Designing a Helical Minibinder for a Bacterial HigA Antidote Protein

A protein surface that mixes aromatic and charged side chains poses a chemical problem: a binder must cover the nonpolar groups without stranding charges away from water or a partner. The target here, a bacterial HigA family addiction module antidote protein, presents such a surface across its helices and loops. All structures and outcomes below are computed predictions, not laboratory measurements.

Target sequence: MYGDIVREQGTGATVPQSKTKKGSLKRDWISPPGHTIADMLEERNWTQAQLADRLGVSRKHVSELVTGKAAISEANAIKLARVLGSTVGFWLKREACYRSALADLNTI

Starting binder, 92 residues in four helices: SEERERIEEEIEELLEWLFEQAAKLIGEEKKRRTVEEGMRTGDVIEKIERAAKALLKAAREVADQSDEAMRRFTKISYLVHEIVKRLRRLAA

Modelled complex:
Amino acid sequence: MYGDIVREQGTGATVPQSKTKKGSLKRDWISPPGHTIADMLEERNWTQAQLADRLGVSRKHVSELVTGKAAISEANAIKLARVLGSTVGFWLKREACYRSALADLNTI
Amino acid sequence: SEERERIEEEIEELLEWLFEQAAKLIGEEKKRRTVEEGMRTGDVIEKIERAAKALLKAAREVADQSDEAMRRFTKISYLVHEIVKRLRRLAA
């Protein structure tokens, strides 16, 4: 759902960093890690049940990861990297980015 | 780096172009009601969706190089999902 507060890497000329999305501020669009999981399932033509089997977790747990109800833990990041690819670091950074943006959205 | 910054800028320009094509197609579809035009519109929708997904995959492969790259990837991911969602409603 949200994923971005880590923007200040020295460019300075970026778009304004809006803290809310209530005004349809397109420049602050935030994508949860479940979008990335769903993308990778589609690319492989896998169902959530097939992912659950490969991860060794319940189908309910996979559904919660995809919908964003469950956070990506370090343990799940290791499993996702093994099964879907990328790196453990990618999955952890993806989650951290999302959680940071969620925290910003809840700030006035 | 200048090279990485240039690539990120090119990705954003491609994504903006994709948004413009999707908006144009949606407007044209609402003006037309024929089955034949709907079938041709479906082919264009599929091509735009495929291009958007290819761009998303490319951005994903470099996303873990920095916090900035991850931020740009998450914005691109949001935009592509919104485009695809709207394109699929048009095709239905």
């Amino acid at each position: 759902m949200y994923g971005d507060i880590v923007r200040e890497q020295g460019t300075g000329a970026t778009v304004p960093q809006s803290k809310t999305k209530k005004g349809s501020l397109k420049r602050d669009w935030i994508s949860p890690p479940g979008h990335t999981i769903a993308d990778m399932l589609e690319e492989r033509n896998w169902t959530q049940a097939q992912l659950a089997d490969r991860l060794g977790v319940s189908r309910k747990h996979v559904s919660e990861l995809v919908t964003g109800k469950a956070a990506i833990s370090e343990a799940n990041a290791i499993k996702l990297a093994r099964v879907l690819g990328s790196t453990v670091g990618f999955w952890l950074k993806r989650e951290a980015c999302y959680r940071s943006a969620l925290a910003d959205l809840n700030t006035i | 780096s200048e090279e990485r910054e240039r690539i990120e800028e090119e990705i954003e320009e491609l994504l903006e172009w994709l948004f413009e094509q999707a908006a144009k197609l949606i407007g044209e579809e609402k003006k037309r009601r024929t089955v034949e035009e709907g079938m041709r519109t479906g082919d264009v929708i599929e091509k735009i969706e495929r291009a958007a997904k290819a761009l998303l995959k490319a951005a994903r492969e470099v996303a873990d190089q920095s916090d900035e790259a991850m931020r740009r990837f998450t914005k691109i991911s949001y935009l592509v999902h919104e485009i695809v969602k709207r394109l699929r409603r048009l095709a239905a």

Each round makes one or more replacements in the binder and compares the result with the current lead, the best design so far.

Round 1. Thr74Trp replaces a small helix 4 residue that rests against the target's Arg94. The variant ranks far worse than the starting design. The tryptophan touches target Arg94 and Cys97, but the binder shifts and its Met70 loses Cys97. The indole is probably too bulky for this spot.

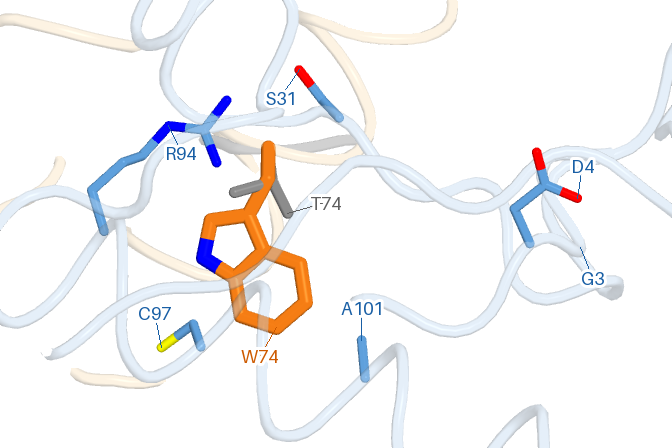
Thr74Trp near target Ser31, Arg94 and Cys97, with the old side chain gray, the new one orange and target residues blue. Here and below, any dashes link polar atoms that lie close in one sampled model; a bond that most other predictions lack is treated as absent in the text.

Round 2. Met70Arg alters a helix 4 side chain lying against target Phe90, Lys93, Arg94 and Cys97. Predicted affinity is far lower, and no reliable binding arrangement emerges. A positive charge is likely to be unwelcome beside the target's lysine and arginine.

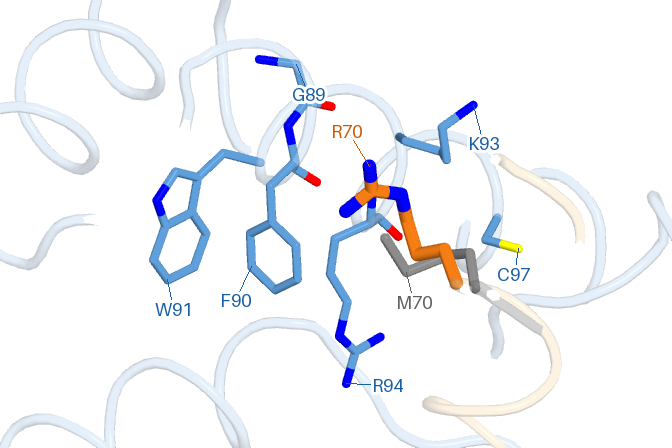
Met70Arg, laid onto the earlier design's pose, near target Phe90, Lys93, Arg94 and Cys97.

Round 3. Glu49Ile removes a helix 3 carboxylate near the target's like-charged Glu42. In helix 4, Thr74Ser and Tyr78Phe alter residues touching target Arg94 and the Trp29–Ile30 loop, respectively. The combination outperforms the starting design in silico and becomes the current lead. In a shifted pose, Ile49 makes no lasting contact, Ser74 grazes target Ser31, Arg94 and Cys97, and Phe78 meets target Asp28 and Trp29. Relief of charge repulsion is plausible, but no single replacement can be credited.

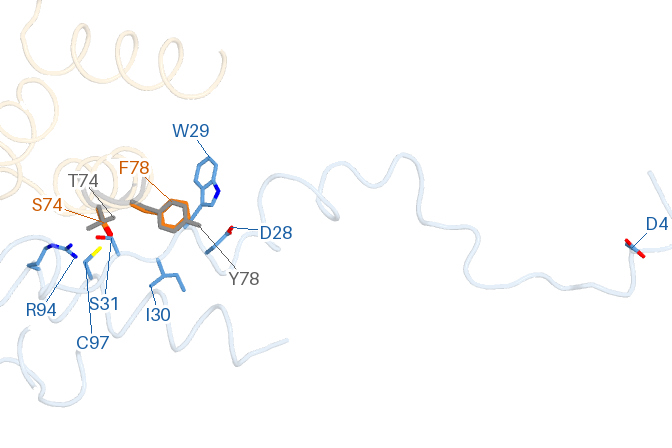
Tyr78Phe and Thr74Ser with target Asp28, Trp29, Ile30, Ser31 and Arg94.

Round 4. Ala23Gly removes a methyl group in helix 1, where the alanine has no consistent target contact. Predicted affinity is higher, so the glycine joins the current lead. The binder repositions, yet Gly23 also stays clear of the target, leaving the gain unexplained by its contacts.

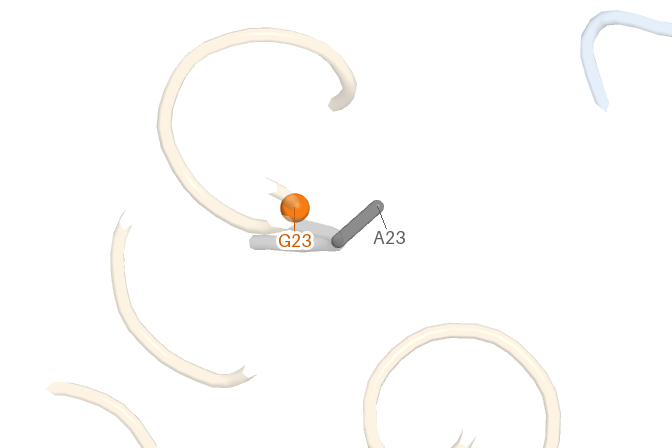
Ala23Gly, with the old binder laid onto the new pose and no target residue close enough to draw.

Round 5. Met70Phe puts a ring in place of the methionine that contacts target Phe90, Lys93, Arg94 and Cys97. The design ranks worse. Phenylalanine keeps those partners, but the pose moves, separating binder Trp17 from target Trp29 and binder Arg71 from target Cys97. A flexible chain may fit here more easily than a rigid ring.

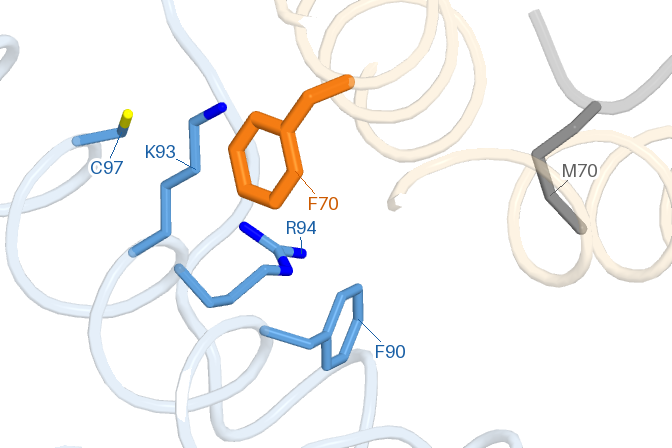
Met70Phe near target Phe90, Lys93, Arg94 and Cys97, with the old binder laid onto the new pose.

Round 6. Gln21Gly changes a helix 1 residue that brushes target Trp29, while Ile48Glu in helix 3 and Leu90Phe in helix 4 change residues packed against target Tyr2. The set underperforms in silico. None of the new residues holds a target contact, and as the binder shifts, its Lys75 leaves target Trp29. Lost nonpolar cover over Tyr2 may contribute.

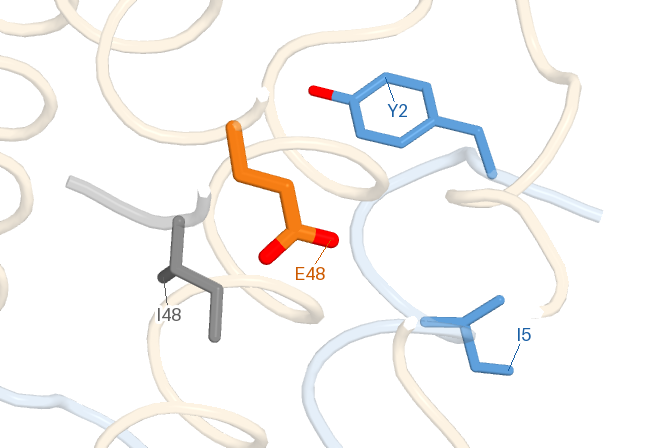
Ile48Glu near target Tyr2 and Ile5.

Round 7. Phe78Tyr restores the hydroxyl to the helix 4 ring resting on target Trp29. Predicted affinity is lower, and the current lead keeps phenylalanine. The tyrosine still meets Trp29, but the pose changes and binder Trp17 loses that same partner. The cost may arise from this rearrangement more than from the hydroxyl's own contacts.

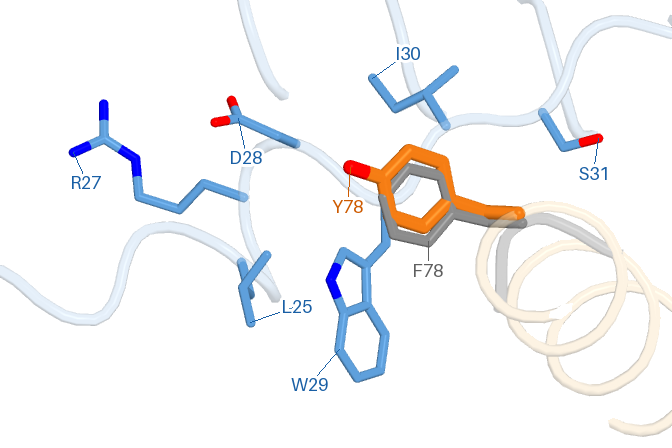
Phe78Tyr beside the target loop containing Arg27, Trp29 and Ile30.

Round 8. Leu90Trp enlarges the helix 4 leucine that contacts target Tyr2. The replacement is predicted to be damaging. Like phenylalanine in round 6, tryptophan fails to keep Tyr2; the binder also shifts, and its Trp17 loses target Trp29. Leucine's compact shape seems to suit this position better than an aromatic ring.

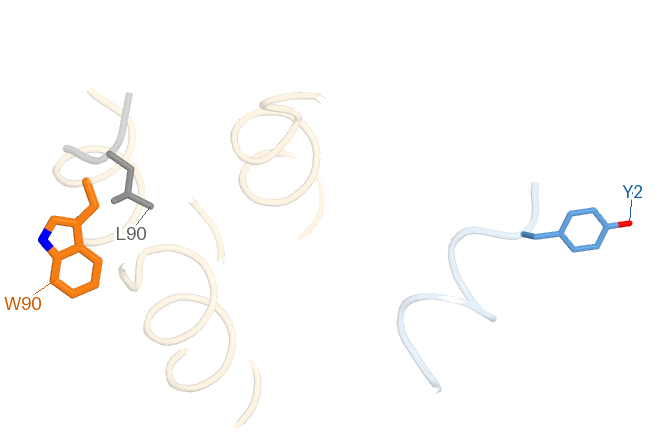
Leu90Trp near target Tyr2.

Round 9. Met39Ala shortens a helix 2 residue touching target Ile5, Ala59Gly alters a helix 3 residue with no regular target contact, and Phe78Tyr again modifies the ring on target Trp29. Together they are predicted to be advantageous, and all enter the current lead. Ala39 skims target Val6, Gly59 remains out of contact, and Tyr78 covers target Trp29 and Ile30. Binder Glu16, Trp17 and Leu56 gain contacts with target Ser18, Arg27 and Asp39, respectively. Since Phe78Tyr alone ranks worse, the gain presumably depends on one or both accompanying replacements.

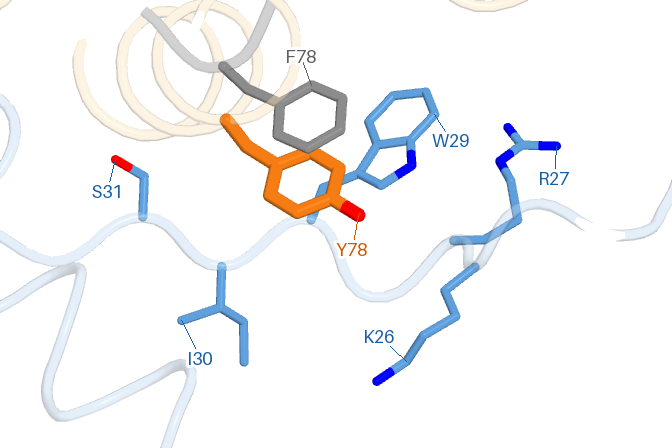
Phe78Tyr with target Arg27, Trp29, Ile30 and Ser31.

Round 10. In helix 1, Glu9Ala changes a residue that grazes target Lys21, and Phe19Asn replaces a ring lying on target Ile5, Val6 and Gln9. Leu79Phe alters a helix 4 contact with target Trp29. The variant ranks far worse. Phe79 retains Trp29, but Ala9 and Asn19 disengage, and in the shifted pose helix 1 loses contacts with target Tyr2, Ser24 and Leu25. Exchanging a nonpolar ring for a small amide is a likely, though unisolated, cause.

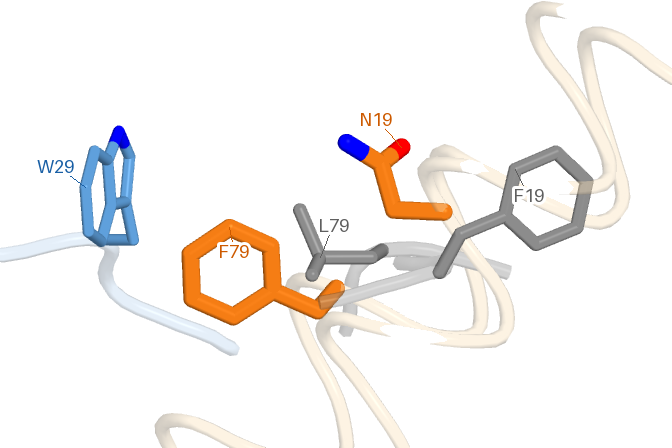
Phe19Asn and Leu79Phe with target Trp29, the old binder laid onto the new pose.

Round 11. Val35Phe and Ala39Leu enlarge helix 2 residues, the first touching target Gln9 and Gly10, the second just reaching target Val6. Leu56Asn changes a helix 3 contact with target Asp39. Predicted affinity is much lower. Asn56 hydrogen-bonds to Asp39, but both larger side chains lose the target, and helix 1 gives up contacts with target Tyr2 and Val6. Added bulk on helix 2 may disturb the fit.

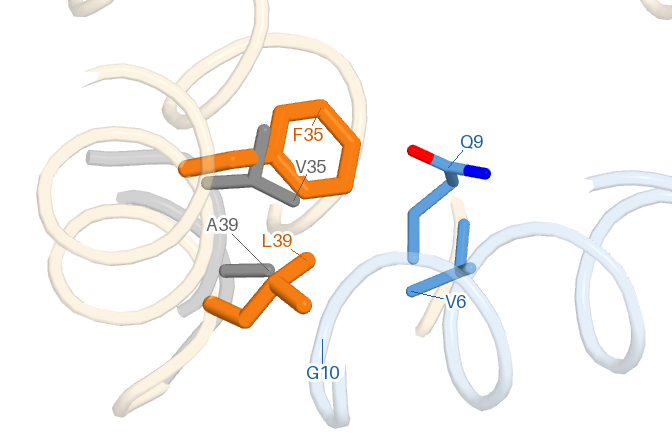
Val35Phe and Ala39Leu near target Val6, Gln9 and Gly10.

Round 12. Ser66Asp adds a negative charge in the loop before helix 4, where serine lightly contacts target Lys93. The replacement is predicted to be severely damaging. Aspartate forms no salt bridge and only brushes the lysine, while the binder moves and helix 1 loses contacts with target Tyr2, Ser24 and Leu25. The local contacts do not explain so large an effect.

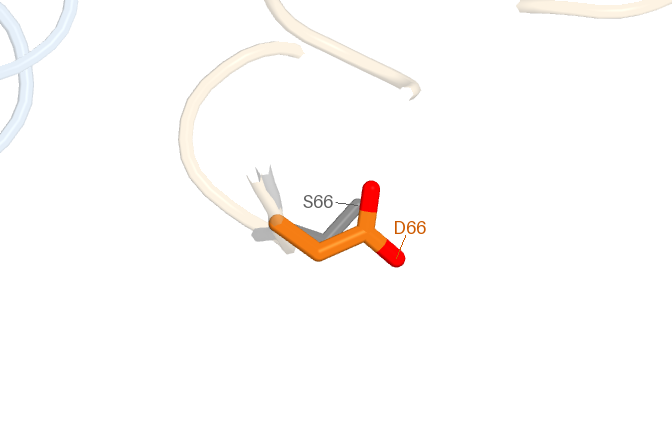
Ser66Asp, with no target residue close enough to draw.

Round 13. Ile11Thr changes a helix 1 contact with target Tyr2. In helix 4, Tyr78Leu replaces the ring on target Trp29 and Ile30, and His81Tyr replaces a residue that touches target His35 and hydrogen-bonds to target Asp39. The design greatly underperforms in silico. Leu78 keeps its partners and adds target Ser31; Tyr81 keeps only His35. In the altered pose, binder Ser74 gains hydrogen bonds to target Ser31 and Arg94, but Thr11 detaches and helix 1 loses further contacts. The new bonds apparently cannot offset these losses.

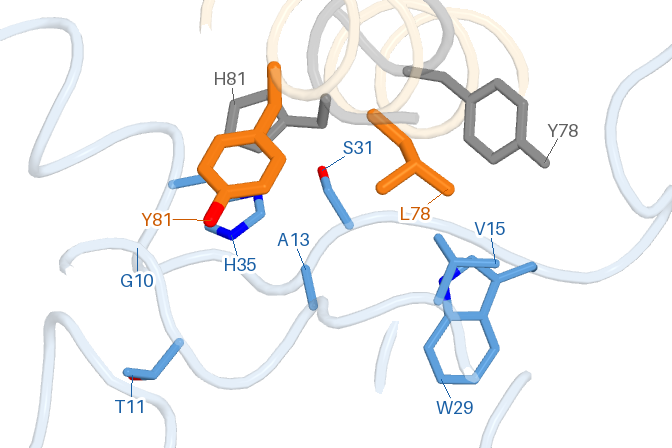
Tyr78Leu and His81Tyr near target Trp29, Ser31 and His35, with the old binder laid onto the new pose.

Round 14. Val44Tyr enlarges a helix 3 residue that rests on target Tyr2. It is predicted to be tolerated, ranking about level with the current lead, which is retained. Tyr44 keeps Tyr2, packs against target Gly3 and hydrogen-bonds to its backbone. Binder Glu10 and Glu16 lose target Ser24 and Ser18, so gains and losses may cancel.

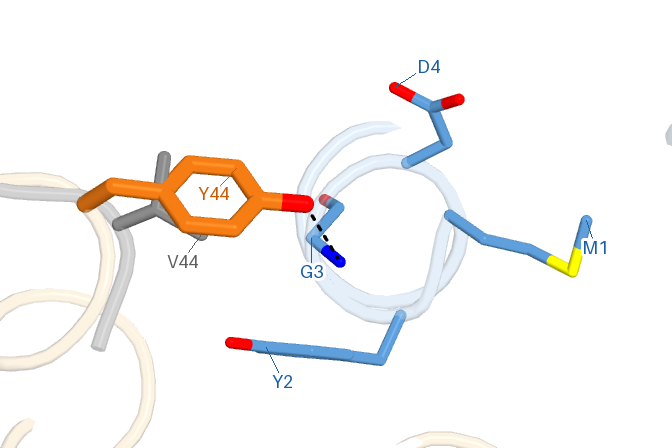
Val44Tyr near target Met1, Tyr2 and Gly3.

Round 15. Glu16Asp shortens a helix 1 contact with target Ser18, Asp64Glu lengthens a loop residue touching target Thr87 and Phe90, and Arg88Lys alters a helix 4 salt bridge to target Glu42. Predicted affinity is essentially unchanged, and the current lead stands. Glu64 keeps its partners and adds target Gly89 and a hydrogen bond to the Phe90 backbone. That may balance the disengagement of Asp16, Lys88 and other parts of helix 1.

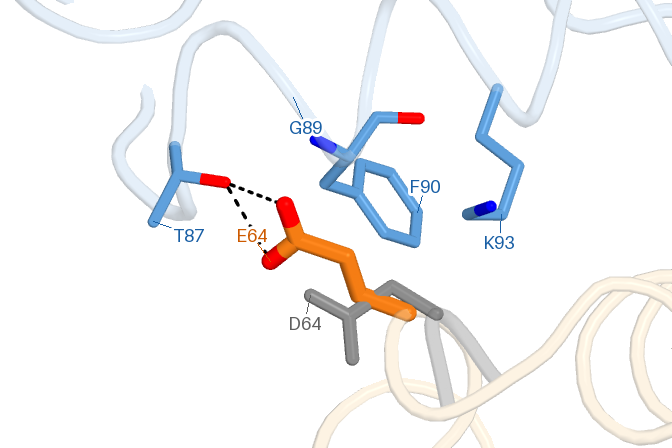
Asp64Glu with target Thr87, Gly89, Phe90 and Lys93.

Round 16. Ile11Met and Leu14Val change helix 1 residues packed against target Tyr2 and Leu25, respectively, while Lys75Phe changes a helix 4 contact with target Trp29. The set ranks far worse. Phe75 keeps Trp29, and the shifted helix 4 gains contacts with target Asp28 and Arg94. Met11 and Val14, however, lose the target, as do binder Glu8 and Glu10. Helix 1 packing may depend on shape as well as hydrophobicity.

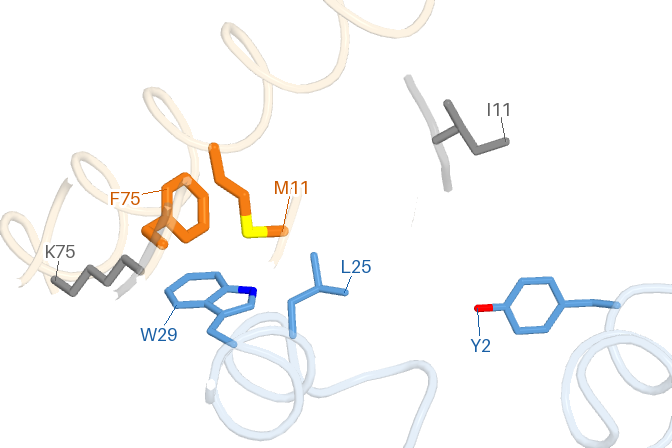
Lys75Phe and Ile11Met with target Tyr2, Leu25 and Trp29.

Round 17. Glu12Asp shortens a helix 1 residue touching target Met1, Tyr2 and Ile5. Met70Ile introduces branching against target Phe90, Lys93, Arg94 and Cys97, and His81Tyr again replaces the partner of target His35 and Asp39. Predicted affinity is far lower. Asp12 disengages, Ile70 misses Cys97, Tyr81 lacks the Asp39 hydrogen bond, and helix 1 sheds other contacts. A new salt bridge from binder Asp64 to target Lys93 and new Ser74 contacts seem insufficient compensation, though the blame cannot be apportioned.

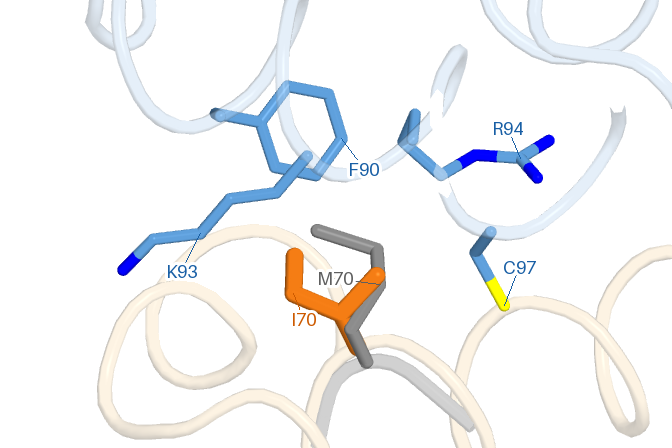
Met70Ile near target Phe90, Lys93, Arg94 and Cys97, with the old binder laid onto the new pose.

The best design is that of round 9, which ranks far better than the start and has a confidently predicted interface. It carries Ala23Gly, Met39Ala, Glu49Ile, Ala59Gly and Thr74Ser, with position 78 back at tyrosine.

Final binder: SEERERIEEEIEELLEWLFEQAGKLIGEEKKRRTVEEGARTGDVIEKIIRAAKALLKAGREVADQSDEAMRRFSKISYLVHEIVKRLRRLAA

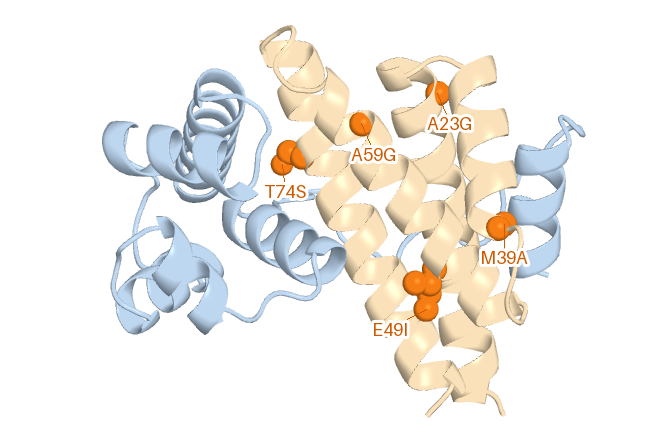
The final complex, with the target pale blue, the binder pale orange and side chains that differ from the start shown as orange spheres.

The predictions favor a binder that covers the target's aromatic residues with well-fitted side chains. Target Phe90 and its helix take a flexible, uncharged Met70, with Phe73 and a small residue at 74 alongside. Target Trp29 takes binder Trp17, Leu79 and a ring at 78, where the choice of tyrosine or phenylalanine depends on context. Target Tyr2 takes the aliphatic Ile11, Leu15, Ile48 and Leu90, while binder Phe19 covers target Ile5 and Val6, and Leu14 covers target Leu25.

The favored design also pairs binder Lys53, Arg60 and Asp67 with target Glu42, Glu43 and Lys93, and hydrogen-bonds binder His81 to target Asp39, although none of these pairings is tested alone. In the binder, the predictions argue against arginine or phenylalanine at 70, tryptophan at 74, large rings at 90 and aspartate at 66. Grouped replacements suggest, less firmly, avoiding an acid at 49, added bulk on helix 2 and changes that loosen helix 1 from the target.